A histidine on a loop, just after a tryptophan and an isoleucine, is the landmark of this site on a phage-associated protein from Candidatus Thiomargarita nelsonii. A 64-residue minibinder meets the site mainly through its second and third helices.

Target sequence: MLNCYDVAKYFIAQIDEDAGDLVSNLKLQKLVYYAQGINLALSDQPLFPEALEAWIHGPVVPVLFHTYKRAGAIPPPGDMDFSIYCVQTREVLDEVYTVFGQFSAWKLYQMTHEEPPWKNTPVGHEISFEAMRDYFKTQVVT

Starting binder: MIKELVEEIKEILEYLKKTDPEVKRFLEQSEKEREEFKDELTEEQLEESFIEVAIPVLKRILKR

Backbone model:
Amino acid sequence: MLNCYDVAKYFIAQIDEDAGDLVSNLKLQKLVYYAQGINLALSDQPLFPEALEAWIHGPVVPVLFHTYKRAGAIPPPGDMDFSIYCVQTREVLDEVYTVFGQFSAWKLYQMTHEEPPWKNTPVGHEISFEAMRDYFKTQVVT
Amino acid sequence: MIKELVEEIKEILEYLKKTDPEVKRFLEQSEKEREEFKDELTEEQLEESFIEVAIPVLKRILKR
Repeated sequence: MLNCYDVAKYFIAQIDEDAGDLVSNLKLQKLVYYAQGINLALSDQPLFPEALEAWIHGPVVPVLFHTYKRAGAIPPPGDMDFSIYCVQTREVLDEVYTVFGQFSAWKLYQMTHEEPPWKNTPVGHEISFEAMRDYFKTQVVT
Repeated sequence: MIKELVEEIKEILEYLKKTDPEVKRFLEQSEKEREEFKDELTEEQLEESFIEVAIPVLKRILKR
């Protein structure tokens, strides 16, 4: 099982600065959230064990947020070991980045606010894996 | 003005936090997120997000 930092680094490595791609901490949290939800829907297993919380600005992994809490764009990661990402995981993460990575952090915040996992969780409380799995099973095509 | 609405809602919630732990948690979270995202989000966006989430909190209180 990966941890939330492994997933975050995968997305940060996808940033194409030459194409003008920018990923803030807020946007990173949304991408990591969608990765967890979609993985739960497809495999019934979490991609990482760390909890998501319902913040005012959408789902956040608090331990991950504290790692990247800086204004502006997140710099590319250093050396990465891509062997920890199996083919199925890479397929999920690449699809999440392709679909959701094209939206701004503000748009992703708005999208998560309309979705039951965040909407049905009181602010400051954990969004359960069950809530994410149940919602994202209705959204994925298998 | 949306700023005036934000301040009125905050005054109400500041009063209620003394007897409602979830209001206290919400206000603490609101101040934390404002500080964390002030360099990424505009004041208008921070005001909009606050009101959107504060209204359900108020509605819950009014129904009990």

All structures and effects on binding here are computed, not measured. Mutations are always in the binder, and each trial is compared with the reference, the best design up to that point.

The first trial makes E to M at position 40 and V to I at position 53. Binder E40, in helix 2, hydrogen-bonds to target S24 and touches L26, while V53, in helix 3, rests on target I56 and W118. Is the variant at least as good as the reference?

No, it is predicted to fall far short. M40 lies against target N25, F65 and K69, and I53 keeps the valine's partners. Losing the S24 hydrogen bond is a plausible cause, though the mutations are not tested separately.

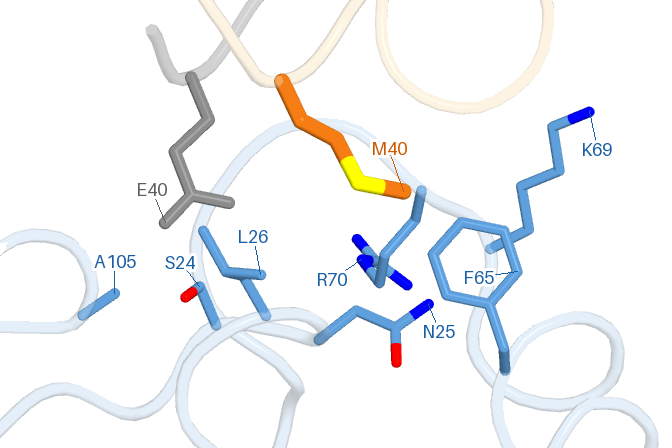
E to M at position 40, with the old side chain gray, the new one orange, and target residues including S24, N25, F65 and K69 blue. These views use one predicted model apiece and draw its polar contacts as dashes; the discussion ignores those that don't recur across predictions.

Binder E22 hydrogen-bonds to target H125, E36 touches target F65 and forms a salt bridge with K69, and the loop residue L41 meets target L26, H57 and W106. Which way does affinity shift with E to I at position 22, E to G at position 36 and L to Y at position 41?

Downward, in the prediction. Y41 keeps the leucine's partners and bonds to the backbone of target A105, but I22 and G36 all but leave the interface. Their lost polar contacts, and glycine's tendency to loosen helices, may outweigh that gain.

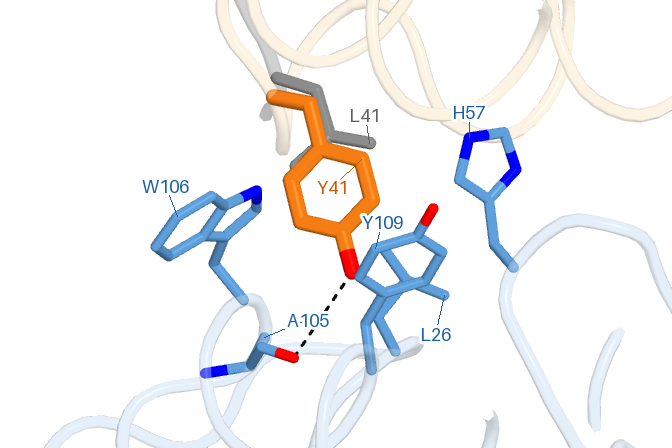
L to Y at position 41, with target L26, H57, A105 and W106.

In helix 2, binder Q29 lies against target W55 and V123. Is there any benefit from Q to V at position 29?

None, it is a predicted liability. V29 keeps target V123 but exchanges W55 for I56. Valine is probably too short to reach the tryptophan, and its branching suits a helix poorly.

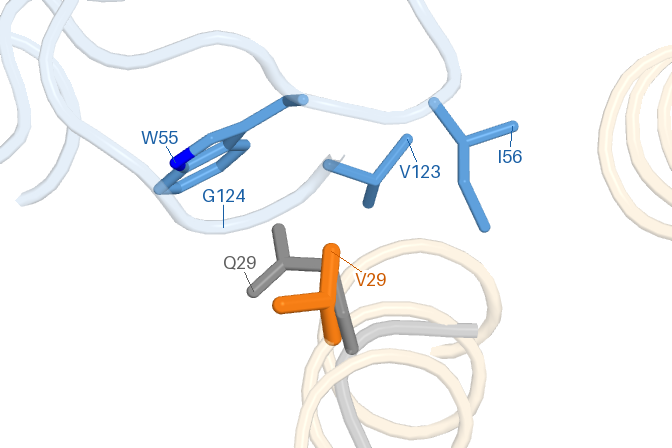
Q to V at position 29, with target W55, I56, V123 and G124.

Binder E40 bonds to target S24. In helix 3, Q45 leans on target W106, and S49 bonds to target H57 and touches Y109. Where do E to D at position 40, Q to E at position 45 and S to A at position 49 push binding?

Steeply downward, as modelled. D40 has no lasting contact, E45 only grazes target W106, and A49 stays beside target H57 and Y109 without a hydrogen bond. A shortened acid and a missing hydroxyl could both contribute.

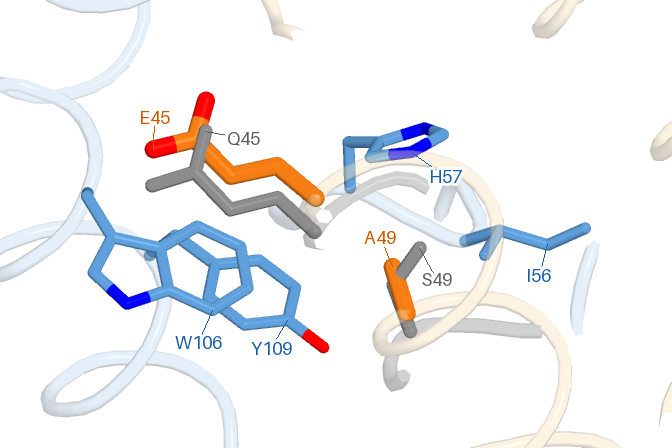
S to A at position 49 and Q to E at position 45, with target H57, W106 and Y109.

Binder Q29 touches target W55 and V123, and E36 pairs with target K69 beside F65. Does a variant with Q to M at position 29 and E to F at position 36 bind worse?

No, it is predicted to bind better, and it becomes the reference. M29 touches target W55, V123 and G124, while F36 gives up the salt bridge to meet target W55, F65 and H66. Nonpolar cover around the tryptophan may explain the gain, though neither mutation can be credited alone.

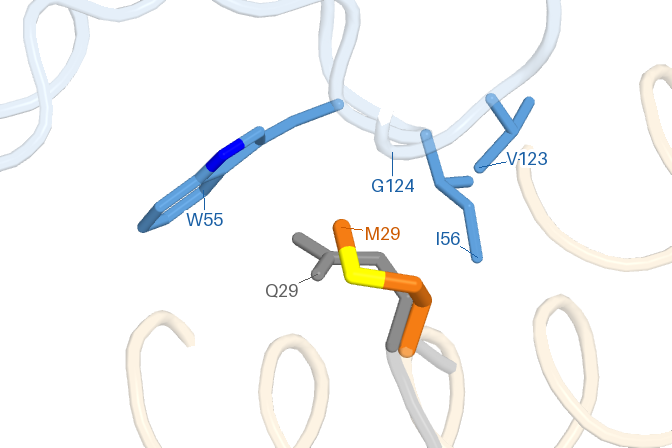
Q to M at position 29, with target W55, V123 and G124.

Binder E52, in helix 3, hydrogen-bonds to target Y109 but sits near the like charge of E114. Does E to T at position 52 deserve priority when choosing binders to make?

Not particularly, since predicted binding is about the same, and the reference stays. T52 only brushes target Y109 and H113. Relief from charge repulsion may offset the lost bond.

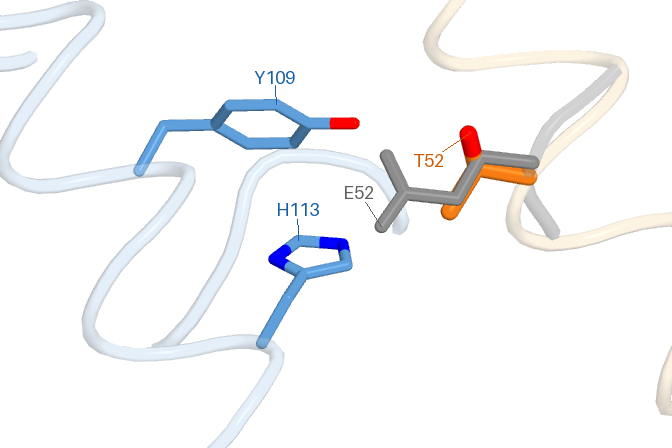
E to T at position 52, with target Y109 and H113.

The small binder residue S49 sits against target H57 and Y109, bonding to the histidine. Does K in its place, S to K at position 49, at least match the reference?

No, its predicted binding falls short. K49 reaches target I56, H57, Y109 and H113, but the serine's hydrogen bond is gone, as is the one from binder E33 to the H57 side chain. The long lysine seems to disturb the polar network around that histidine.

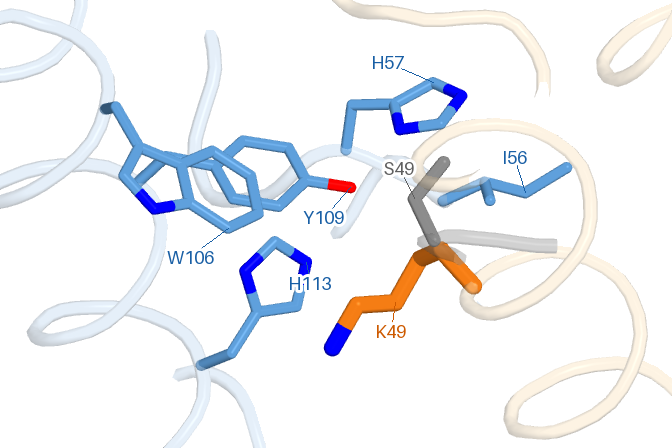
S to K at position 49, with target I56, H57, Y109 and H113.

In the reference, binder E40 bonds to target S24 and the backbone of N25 and L26, while Q45 rests on target W106. How does affinity shift with E to K at position 40 and Q to S at position 45?

It is expected to drop sharply. The variant cannot be placed reliably on the target, so its contacts are unknown. Lysine cannot accept hydrogen bonds as a carboxylate does, a likely problem, although the change at position 45 may matter too.

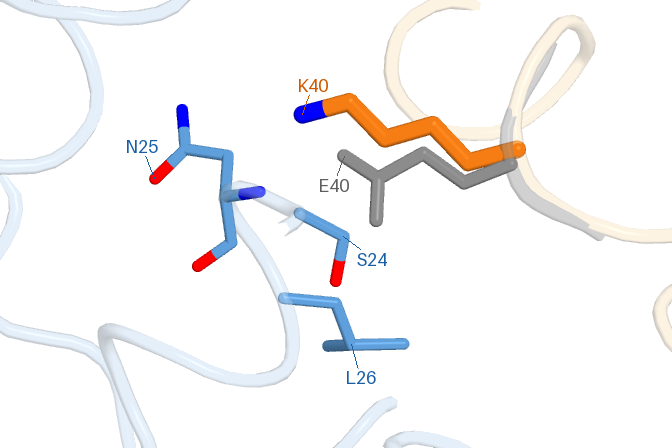
E to K at position 40, laid onto the earlier design's pose, with target S24, N25 and L26.

Binder L46, in helix 3, makes only glancing contact with target H57. Is anything gained from L to N at position 46?

No, computed binding weakens. N46 forms a hydrogen bond to target H57, but binder S49 fits less closely against that histidine and binder E48 loses target W106. The new bond may not repay the disturbed packing and the cost of shielding a polar group from water.

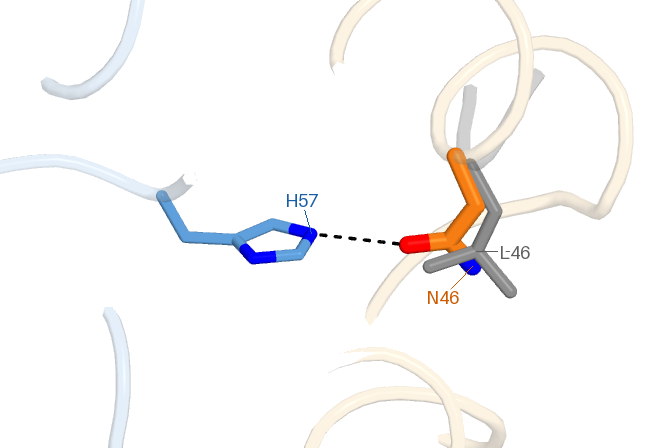
L to N at position 46, with target H57.

Binder E52 still bonds to target Y109, close to E114. In which direction does E to I at position 52 push binding?

Downward, by prediction. I52 skims target Y109 and H113 just as threonine does, so the contacts do not explain the difference. Perhaps a wholly nonpolar side chain is poorly suited to a spot where little of it is buried.

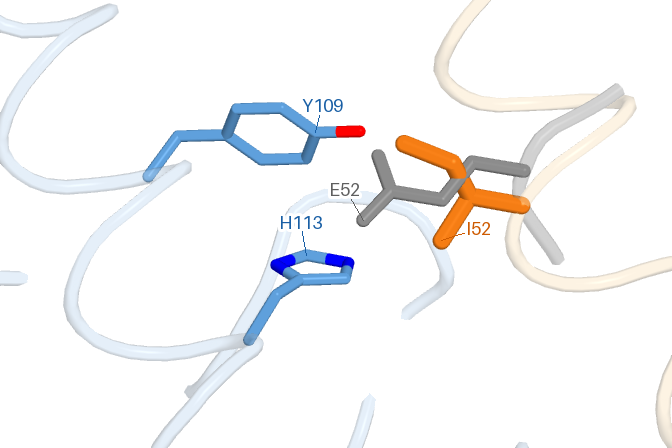
E to I at position 52, with target Y109 and H113.

Binder E33, in helix 2, lies against target W55 and I56, bonding to the backbone of I56 and H57 and to the H57 side chain. Binder E52 bonds to target Y109. Do E to N at position 33 and E to H at position 52 make binding worse?

Yes, far worse in the model. N33 still touches target W55 and I56 but keeps only the bond to the I56 backbone, and H52 hardly reaches target Y109. Since position 52 can lose its bond harmlessly, suspicion falls on the lost bonds to H57, without proof.

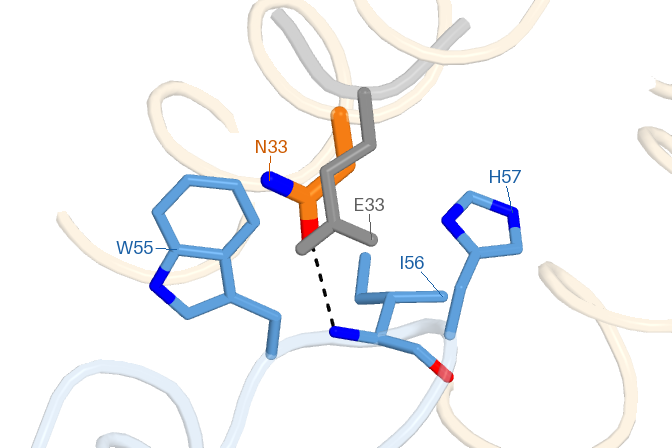
E to N at position 33, with target W55, I56 and H57.

One helical turn from binder E33 and its bonds to the target's histidine loop, F37 nestles among target L26, W55, H57 and F65. Should E to Y at position 33 with F to L at position 37 be a priority?

No, predicted binding falls greatly. No dependable arrangement of the complex emerges, so there are no new contacts to read. Tyrosine probably cannot reproduce the carboxylate's bonds, and leucine may underfill the phenylalanine's pocket.

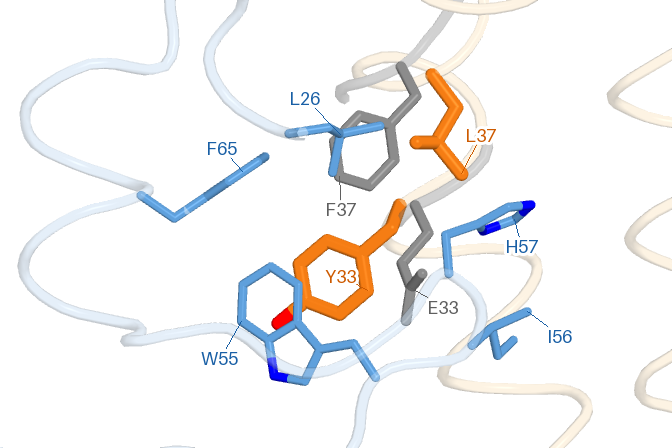
F to L at position 37 and E to Y at position 33, with target L26, W55, I56, H57 and F65.

Binder S30 grazes target I56, F36 meets target W55, F65 and H66, and V53 touches target I56 and W118. Does a variant with S to A at position 30, F to D at position 36 and V to T at position 53 measure up to the reference?

Yes, it is predicted to surpass it, and all three mutations carry forward. A30 and T53 keep their predecessors' contacts, while D36 touches target F65 and bonds through its own backbone to K69. Binder F26 also regains target V123. Alanine may steady helix 2 and an acid may suit the nearby lysine, but their shares are unknown.

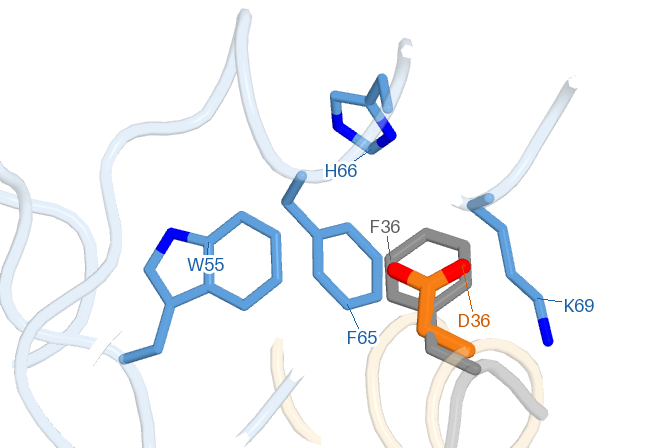
F to D at position 36, with target W55, F65, H66 and K69.

Binder V23, in helix 2, has no persistent contact with the target. Which way does V to A at position 23 shift affinity?

Upward, according to the prediction, and this variant becomes the reference. A23 also stays clear of the target, while binder R25 gains a bond to the backbone of target G124 and E22 loses its bond to target H125. The effect is presumably indirect, perhaps through alanine's preference for helices.

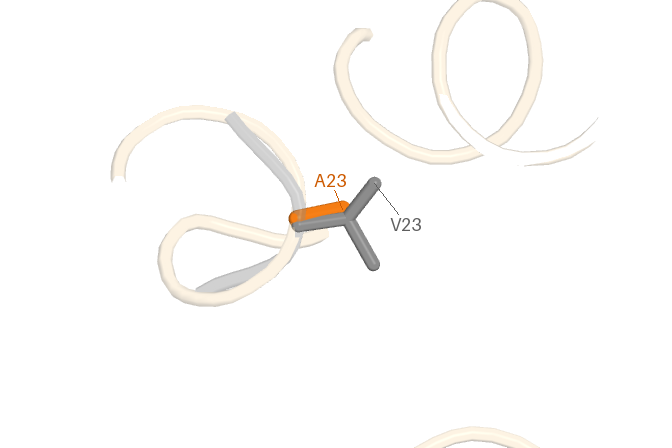
V to A at position 23, with no target residue close enough to be drawn.

Binder F26, in helix 2, covers target I56 and V123, and E52 bonds to target Y109. Is there any benefit from F to L at position 26 with E to Y at position 52?

None, the pair is a large predicted liability. The binder's new leucine keeps target V123 but loses I56, and Y52 lies against target Y109 and H113 without the hydrogen bond. Uncovering I56, adding bulk at position 52, or both could be responsible.

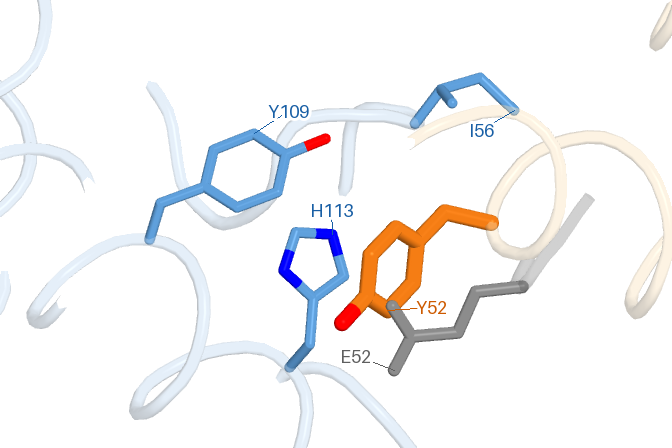
E to Y at position 52, with target I56, Y109 and H113.

The reference retains binder E52, bonded to target Y109 and near E114. Where does E to N at position 52 push binding?

Nowhere much, as predicted binding stays about level and the reference is kept. N52 makes only faint contact with target Y109. As with threonine, a small neutral polar residue seems to trade the bond for reduced repulsion.

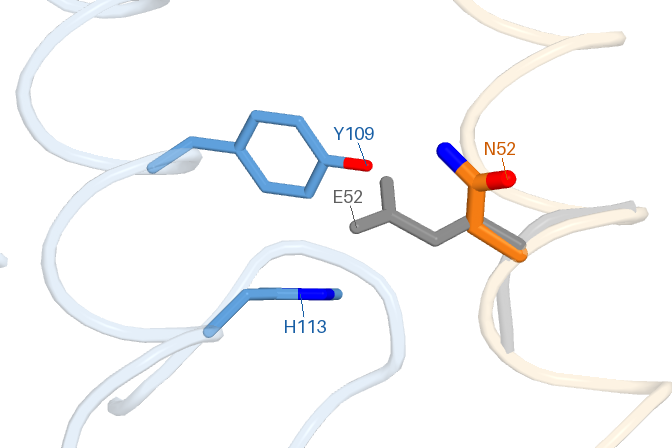
E to N at position 52, with target Y109 and H113.

The best design overall carries V to A at position 23, Q to M at position 29, S to A at position 30, E to D at position 36 and V to T at position 53. It is predicted to bind far better than the start, with a confidently modelled interface.

Final binder: MIKELVEEIKEILEYLKKTDPEAKRFLEMAEKEREDFKDELTEEQLEESFIETAIPVLKRILKR

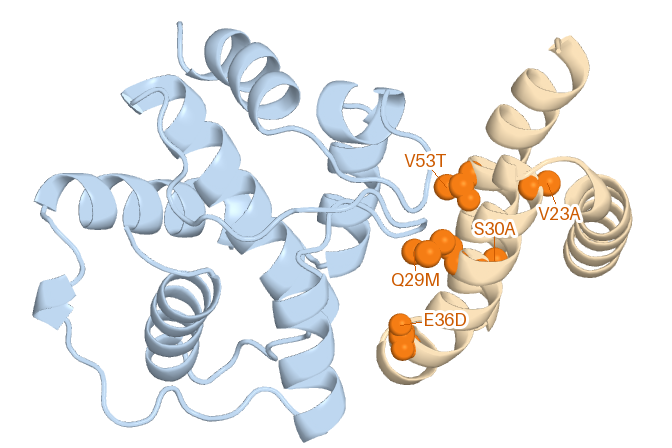
The whole final complex, with the target pale blue, the binder pale orange and the side chains that differ from the start as orange spheres.

The predictions favor a binder that hydrogen-bonds to the target's H57 loop through a glutamate at position 33 and a serine at position 49, and reaches target S24, N25 and L26 with a glutamate at position 40. Around these they favor nonpolar cover, with F26 over target I56 and V123, M29 along target W55, F37 in its largely aromatic pocket, and L41 against target L26 and W106. Much of this evidence comes from combined mutations, so individual contributions remain inferences.

Alanine is favored at position 23, and A30, D36 and T53 are favored as a set. Position 52 accepts glutamate, threonine or asparagine about equally. The predictions argue against replacing the glutamates at 33 and 40 or shrinking the phenylalanines at 26 and 37, and against valine at 29, asparagine at 46, lysine at 49 and isoleucine at 52.